# Nanobody recognition of a bacterial YCII-related domain

A tryptophan lies among the helical residues of the site considered here, on a bacterial YCII-related domain-containing protein. The same surface includes other aromatic rings, several prolines and loops bearing both acidic and basic side chains. The binder is a nanobody (VHH) of 120 residues.

Target sequence: MSNYAFAYYGEPKFESPEEGAKYHAKWKAWVGGLGDALVNPGTPLGKPKTVSSGGVSDDGGSNRLTGFSIVKADSMDAALDMAKGCPHLEHGTVDVAEVMEMGV

Starting binder sequence: QVQLVESGGGMVQPGGSLRLSCAASGFTSSIYYMSWVRRAPGKGPEWVSTINPYRDSISYADSVKGRFTISRDNAKNTLYLQMNSLKPEDTALYYCATFGYLGFLWEFHWGQGTQVTVSS

In silico complex, binder last:
């Protein structure tokens, strides 16, 4: 069983509080289904900036990093199955990567 | 304790202007979508406008486009609605609402409203 990072790209666009409330309910259900597998529930992130050898630039537009989570899963396939259920997919993408242990 | 408190409503003649405020307390509003919704007499809720946390994605109902401007001051946890060229049909109780878009730490919050009355 390993930790997997979920990196959320993109953001929802809501026209009404009702749309927001329905989306919130989907998130609560998804989080509840993950249960103890959700090691770090994550948090929304502020507006990102990108740093490169060419300097600092503002966000990547509508497909920018907006949050992250850490989950525990038996395999990459299991982590991908968890991510496939995420309501975020209605508005963006979720990158899934194993958190590797490093020798120090 | 989480609270949303609207203010700035009042009586105004057609063609007039008002600026509504919504002060958020008990949470960090800067990570939430914020909206204005209004309820006219005898009618259900009507969505007016929404602004994202980053202030770079804004939407309006067709009935208010070009007349109303939503904004937010994240340092002050405050949402604003500048209402210009007001019409009698804009008469309503105006509410602000907050909601998040990621994580299980979301909360949905709704204020008590501020009355706007447009009459000659």
């Amino acid at each position: 069983m390993s930790n997997y990072a979920f990196a959320y790209y993109g953001e929802p666009k809501f026209e009404s509080p009702e749309e927001g409330a329905k989306y919130h309910a989907k998130w609560k259900a998804w989080v509840g289904g993950l249960g103890d597998a959700l090691v770090n529930p994550g948090t929304p992130l502020g507006k990102p900036k990108t740093v490169s050898s060419g300097g600092v630039s503002d966000d990547g537009g509508s497909n920018r990093l907006t949050g992250f989570s850490i989950v525990k899963a038996d395999s990459m396939d299991a982590a991908l199955d968890m991510a496939k259920g995420c309501p975020h997919l209605e508005h963006g993408t979720v990158d899934v990567a194993e958190v590797m242990e490093m020798g120090v | 304790q989480v609270q949303l408190v609207e203010s700035g409503g009042g009586m105004v003649q057609p063609g007039g202007s008002l600026r509504l405020s919504c002060a958020a307390s008990g949470f960090t509003s800067s990570i939430y979508y914020m909206s204005w919704v209004r309820r006219a007499p005898g009618k259900g809720p009507e969505w007016v406008s929404t602004i994202n946390p980053y202030r770079d994605s804004i939407s309006y109902a067709d009935s208010v486009k070009g007349r109303f401007t939503i904004s937010r001051d994240n340092a002050k946890n405050t949402l604003y609605l500048q209402m210009n060229s007001l019409k009698p049909e804009d008469t309503a109780l105006y509410y602000c609402a907050t909601f998040g878009y990621l994580g299980f730490l979301w909360e949905f919050h709704w204020g008590q409203g501020t009355q706007v009355t447009v009459s000659s």

All structures and binding outcomes below come from computation, and none has been measured. Numbering runs sequentially along each chain and follows no antibody scheme. Each mutant is compared with the parent, the best design up to that point, and its substitutions are carried forward only if it ranks higher.

## The helical face and the adjoining loop

The first substitution is W106->Y, in the binder's CDR3, where the tryptophan rests against target G20, Y23 and H24. The binder bearing it is predicted to hold the target about as well as the parent, which is retained. The tyrosine only grazes target H24, while binder L105 gains a contact with target T43 and binder I31 leaves target P44. These changes may roughly cancel.

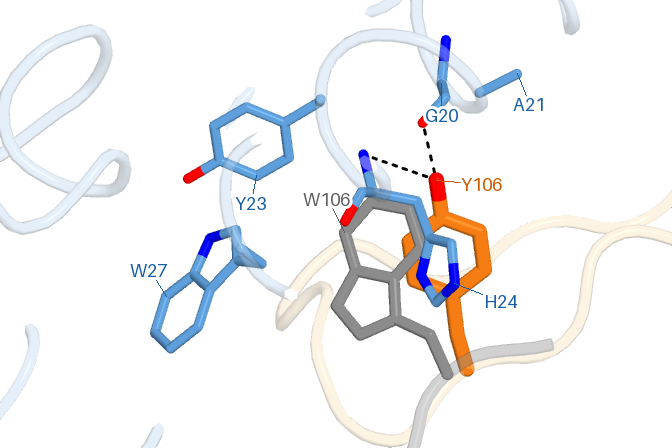
W106->Y, with the old side chain in gray, the new one in orange and target G20, A21, Y23, H24 and W27 in blue. Throughout, dashed lines are the polar contacts of just the one model drawn; the description keeps to bonds found in a majority of the models.

In CDR1, Y33->H replaces a tyrosine that lies against target P12 and F14 and hydrogen-bonds to the P12 backbone. Set against the parent, this mutant is expected to bind more weakly, and Y33 stays. The histidine cannot be placed reliably, so any explanation is tentative, but a smaller, more polar ring may be a poorer partner for proline and phenylalanine.

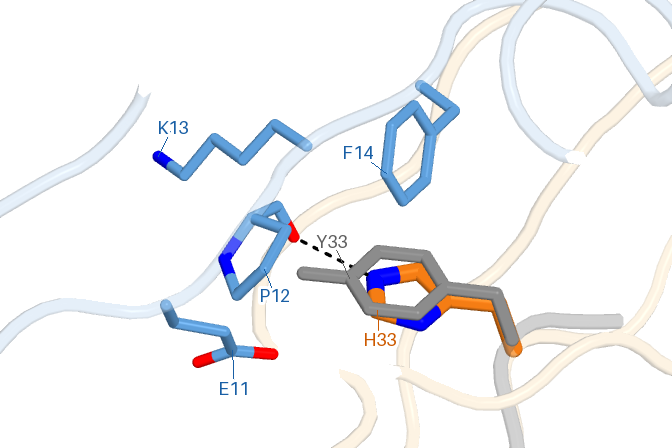
Y33->H beside target E11, P12, K13 and F14.

S35->L + F108->P alters a CDR1 serine touching target P17 and a CDR3 phenylalanine touching target P17 and A21. The prediction classes this mutant as affinity-enhancing, and it becomes the parent. L35 now meets target S16, and P108 meets target H24. Elsewhere, binder T50 and Y54 gain contacts with target F14 and P48, respectively, and binder E107 forms a salt bridge with target K28. Leucine adds nonpolar surface and proline may restrain CDR3 in a useful shape, but their contributions cannot be separated.

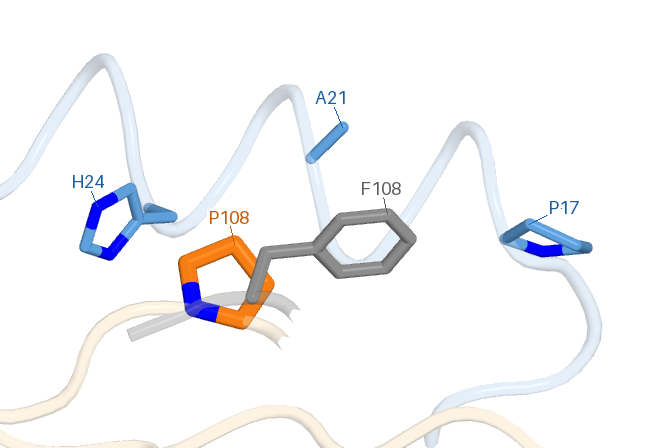
F108->P with target P17, A21 and H24.

## CDR2 and the charged loops

R55->G removes a CDR2 arginine that has no persistent contact with the target. In a word, predicted binding is better, and the substitution is carried forward. The glycine has no lasting partner either, so contacts do not explain the gain. It may ease a turn in the loop, or the loss of a positive charge may suit a loop that faces target K47 and R64.

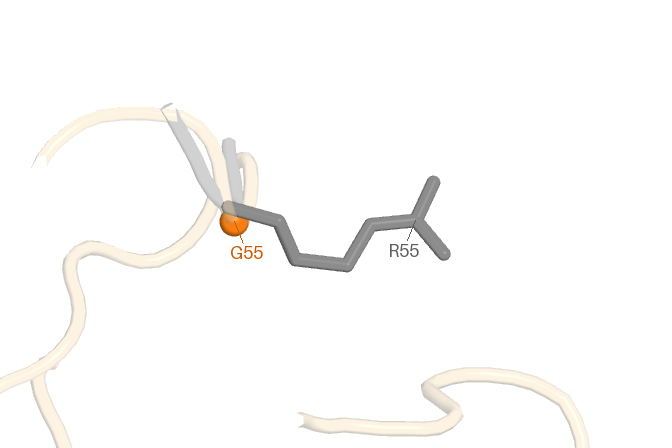
R55->G, with no target residue near enough to be drawn.

The next substitution, N52->Y, replaces an asparagine that hydrogen-bonds to target E11. As modelled, it appears to impair binding severely, and the parent stands. No dependable structure emerges for the mutant. A plausible reading is that the short amide fits the distance to the glutamate, whereas a bulky ring cannot occupy the same space.

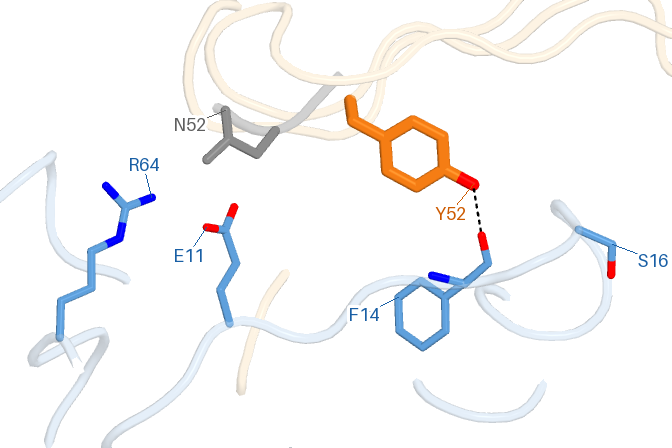
N52->Y among target E11, F14, S16 and R64.

## CDR3 around target W27 and P44

F99->W + G103->P changes a phenylalanine lying on target P17, G20 and A21, and a glycine in glancing contact with target H24 and W27. In the prediction the pair seems to hurt binding, and it is dropped. W99 touches target F14, G20 and A21, and P103 touches target W27 and P41. However, binder Y101 leaves target P44, binder P108 leaves target H24, and the salt bridge to target K28 is lost. The larger ring, the stiffer backbone or both may displace the rest of CDR3.

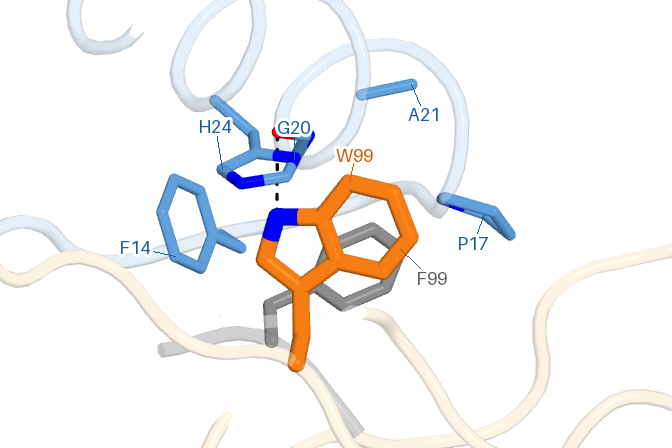
F99->W with target F14, P17, G20, A21 and H24.

F104->I + W106->Y replaces two aromatic residues. In the current parent, F104 leans on target W27, while W106 touches target P44 and bonds through its backbone to target H24. The binder bearing both substitutions is predicted to hold the target better, and it becomes the parent. I104 takes up the P44 contact and Y106 preserves the backbone bond. Binder L105 now lies against target W27 and bonds through its backbone to target H24, and binder G103 forms a backbone-to-backbone hydrogen bond with target G42. Smaller side chains may let the loop settle closer. W106->Y alone is neutral in the starting design, but that different background prevents assigning the gain to I104.

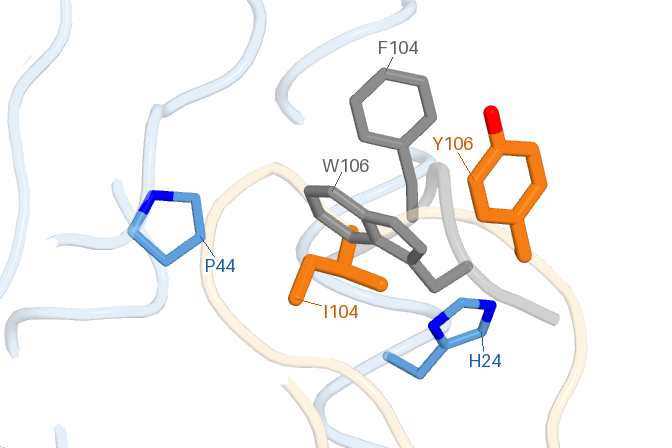
F104->I + W106->Y near target H24 and P44, with the old binder superposed on the new pose.

L102->G deletes a side chain that sits against target Y8, W27 and P44. Compared with the parent, the mutant is computed to bind more weakly, so L102 is kept. The glycine merely brushes target Y23 and W27, and binder Y101 loses its contact with target P44. The leucine probably fills a hydrophobic recess that glycine leaves empty.

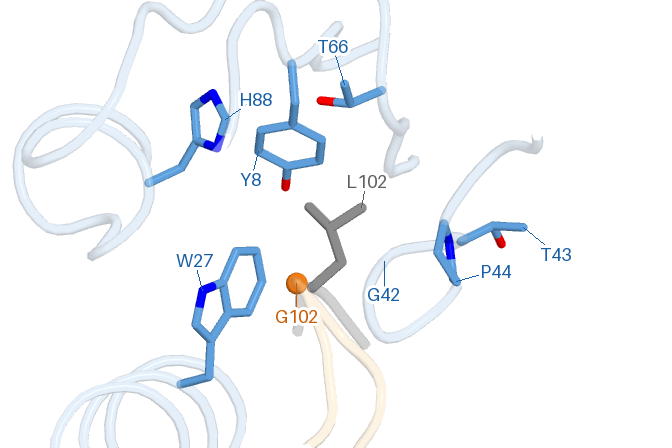
L102->G with target Y8, W27, P44 and neighbouring residues.

## The edge of CDR2 near target K13

S57->D puts an acid in place of a serine that only skims target E11 and K13. The mutant is classed as affinity-neutral in the prediction, and the parent is unchanged. D57 forms a salt bridge with K13 but also lies near the negative charge of E11, so attraction and repulsion may offset each other.

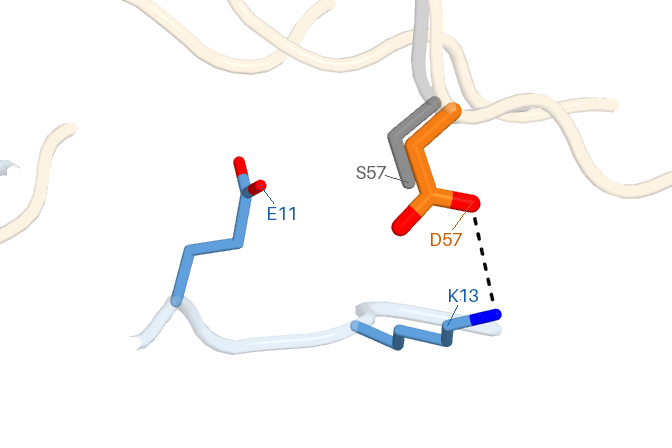
S57->D with target E11 and K13.

S59->W enlarges a serine that makes marginal contact with target E15. The predicted outcome is, in short, worse, and the substitution is discarded. The tryptophan reaches target K13, and binder S57 gains a hydrogen bond to target E11. In CDR3, however, G103 loses its bond to target G42, and L105 loses its contacts with target H24 and W27. Bulk at one edge may tilt the binder away from the other.

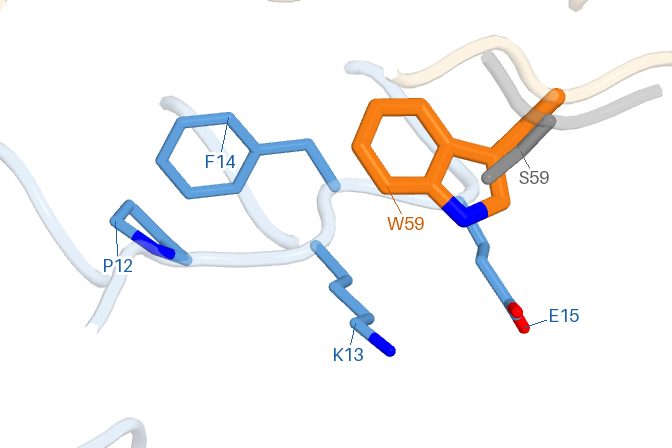
S59->W alongside target P12, K13, F14 and E15.

## CDR3, CDR1 and the target's aromatic residues

Y106->R replaces a tyrosine whose hydrogen bond to target H24 comes from its backbone. When modelled, the substitution appears to enhance binding, and this mutant becomes the parent. The arginine itself scarcely reaches H24, but binder L102 gains a backbone hydrogen bond to target Y23. No new salt bridge appears, so the benefit may arise indirectly, through a small adjustment of the loop.

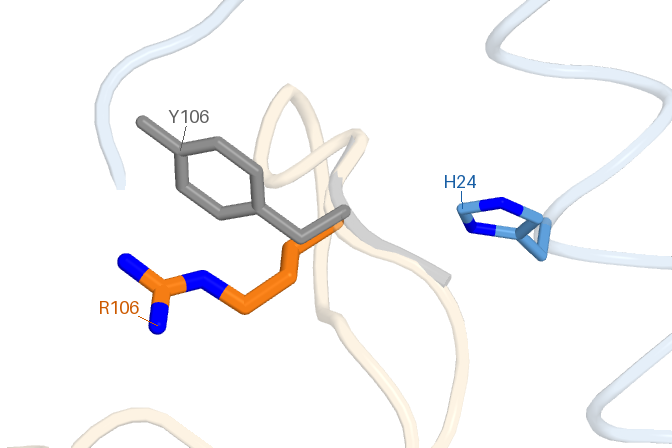
Y106->R next to target H24.

Y33->F + L102->M removes the hydroxyl from the tyrosine at target P12 and F14, and exchanges the leucine at target Y8, W27 and P44. The pair seems binding-neutral in the prediction and is not adopted. F33 keeps both ring contacts but loses the hydrogen bond. M102 keeps the leucine's nonpolar partners and extends to target T66 and G67, although its backbone bond to target Y23 is absent and binder Y101 leaves target P12. Unless opposing effects conceal each other, both positions appear to accept a hydrophobic residue of similar size.

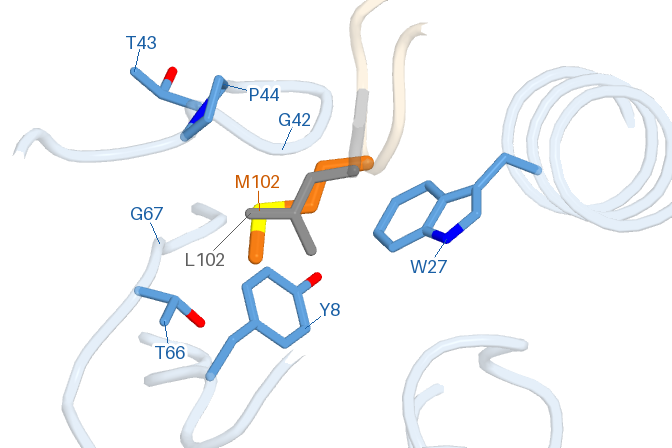
L102->M with target Y8, W27, P44, T66, G67 and neighbouring residues.

Y101->R + L102->V changes the same leucine together with a tyrosine that touches target E11, P12, P44 and T66 and hydrogen-bonds to T66. The binder bearing this pair is predicted to hold the target far less well than the parent, which remains. R101 touches P44 and bonds to the target backbone at L45 and T66, but no longer covers E11 or P12. V102 retains target Y8 and W27 without reaching P44. The backbone bonds from binder G103 and L105 to target G42 and H24 also disappear. Poorer nonpolar filling probably unseats the loop, although neither substitution is tested alone.

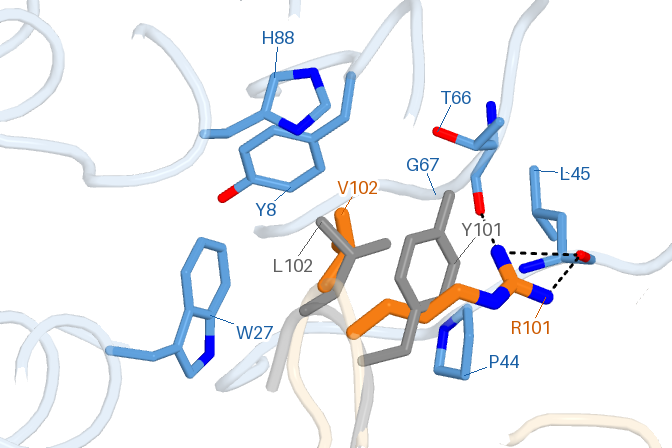
Y101->R + L102->V with target Y8, W27, P44, L45, T66, G67 and H88.

G103->W places a large ring on the glycine whose backbone pairs with that of target G42. It seems to hurt predicted binding greatly, and G103 is retained. The tryptophan spreads over target Y8, W27, P41 through P44, G67 and F68, and bonds to the backbone of P41 and G42. Meanwhile, binder F99 shifts from target P17 to F14, binder Y101 leaves target P44, and binder L102 loses its bond to target Y23. The ring apparently makes its contacts at its neighbours' expense, which suggests why touching more of a target need not mean a better fit.

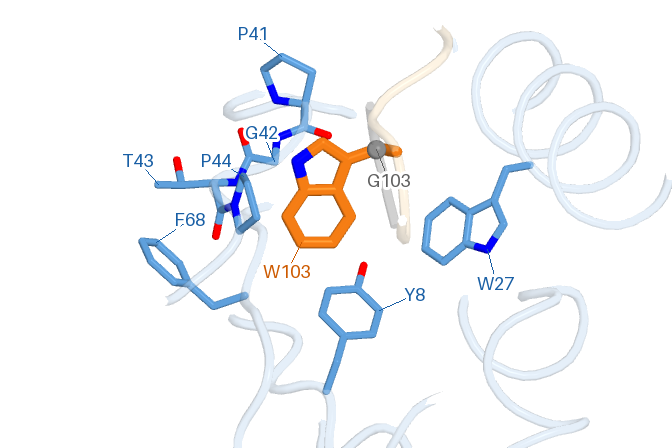
G103->W among target Y8, W27, P41, G42, T43, P44 and F68.

## The target loop from G42 to P48

Y54->H + G103->A adds a methyl group to that glycine and replaces a CDR2 tyrosine that covers target G46, K47, P48 and R64 while bonding to the backbone of target L45. The prediction classes the mutant as strongly affinity-reducing, and it is set aside. H54 preserves the hydrogen bond but loses P48 and R64. A103 touches target W27 and P41 but lacks the bond to target G42. Either change could be responsible, although every mutant that replaces G103 fares worse, suggesting that the loop needs glycine's small size or backbone freedom.

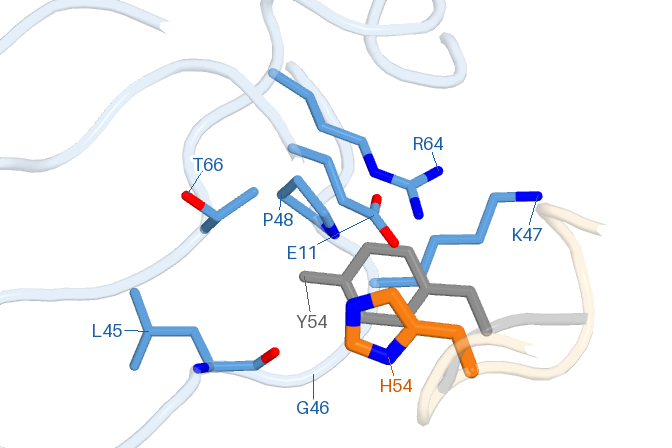
Y54->H with target L45, G46, K47, P48, R64 and neighbouring residues.

D56->R + I104->M replaces an aspartate that forms salt bridges with target K47 and R64, despite lying near target E11, and an isoleucine resting on target P44. Put briefly, predicted binding is far worse, and the parent is kept. Neither new side chain can be located with confidence. Charge reversal beside two basic residues is a likely cause, but a contribution from methionine cannot be excluded.

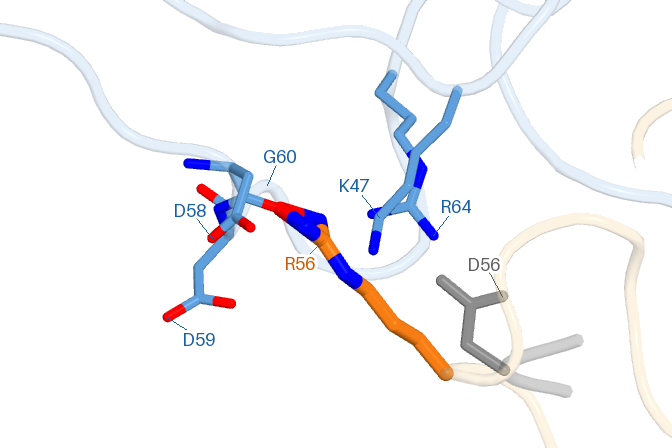
D56->R with target K47, D58, D59, G60 and R64.

## The interface as a whole

The best design is the parent established by Y106->R. Relative to the start it carries S35->L + R55->G + F104->I + W106->R + F108->P. It is predicted to bind far better than the starting design, and its interface is modelled with confidence.

Final binder sequence: QVQLVESGGGMVQPGGSLRLSCAASGFTSSIYYMLWVRRAPGKGPEWVSTINPYGDSISYADSVKGRFTISRDNAKNTLYLQMNSLKPEDTALYYCATFGYLGILREPHWGQGTQVTVSS

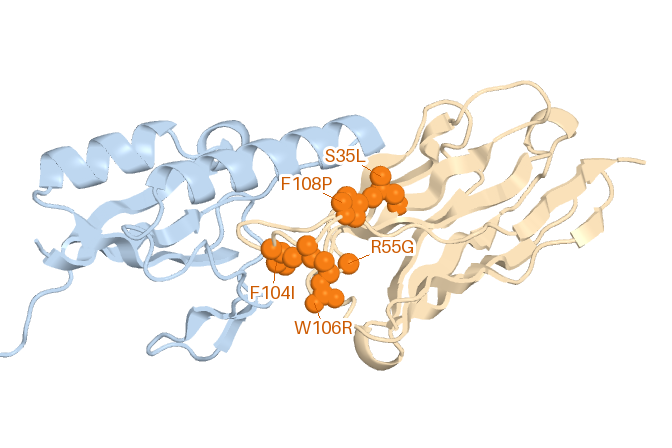
The final complex, with the target in pale blue, the binder in pale orange and the side chains that differ from the start as orange spheres.

The predictions favor a CDR3 that combines nonpolar packing with backbone hydrogen bonds to target Y23, H24 and G42. This means tyrosine at binder position 101, leucine or perhaps methionine at 102 against target Y8, W27 and P44, and glycine at 103. Aliphatic I104 and L105 cover target P44 and W27, arginine is preferred to tyrosine at 106, E107 pairs with target K28, and P108 rests on target H24.

Around target P17, the favored design presents the hydrophobic side chains of L35, V37, W47, F99 and W110, while a six-membered aromatic ring at binder position 33 suits target P12 and F14. In CDR2, the predictions favor a short amide at 52 for target E11, tyrosine at 54, glycine at 55 and an acid at 56 facing target K47 and R64. They argue against large rings at binder positions 52, 59 and 103, histidine at 33 and removal of the side chain at 102. With less certainty, because the evidence comes from paired substitutions, they also disfavor histidine at 54, tryptophan at 99 and arginine at 56 or 101.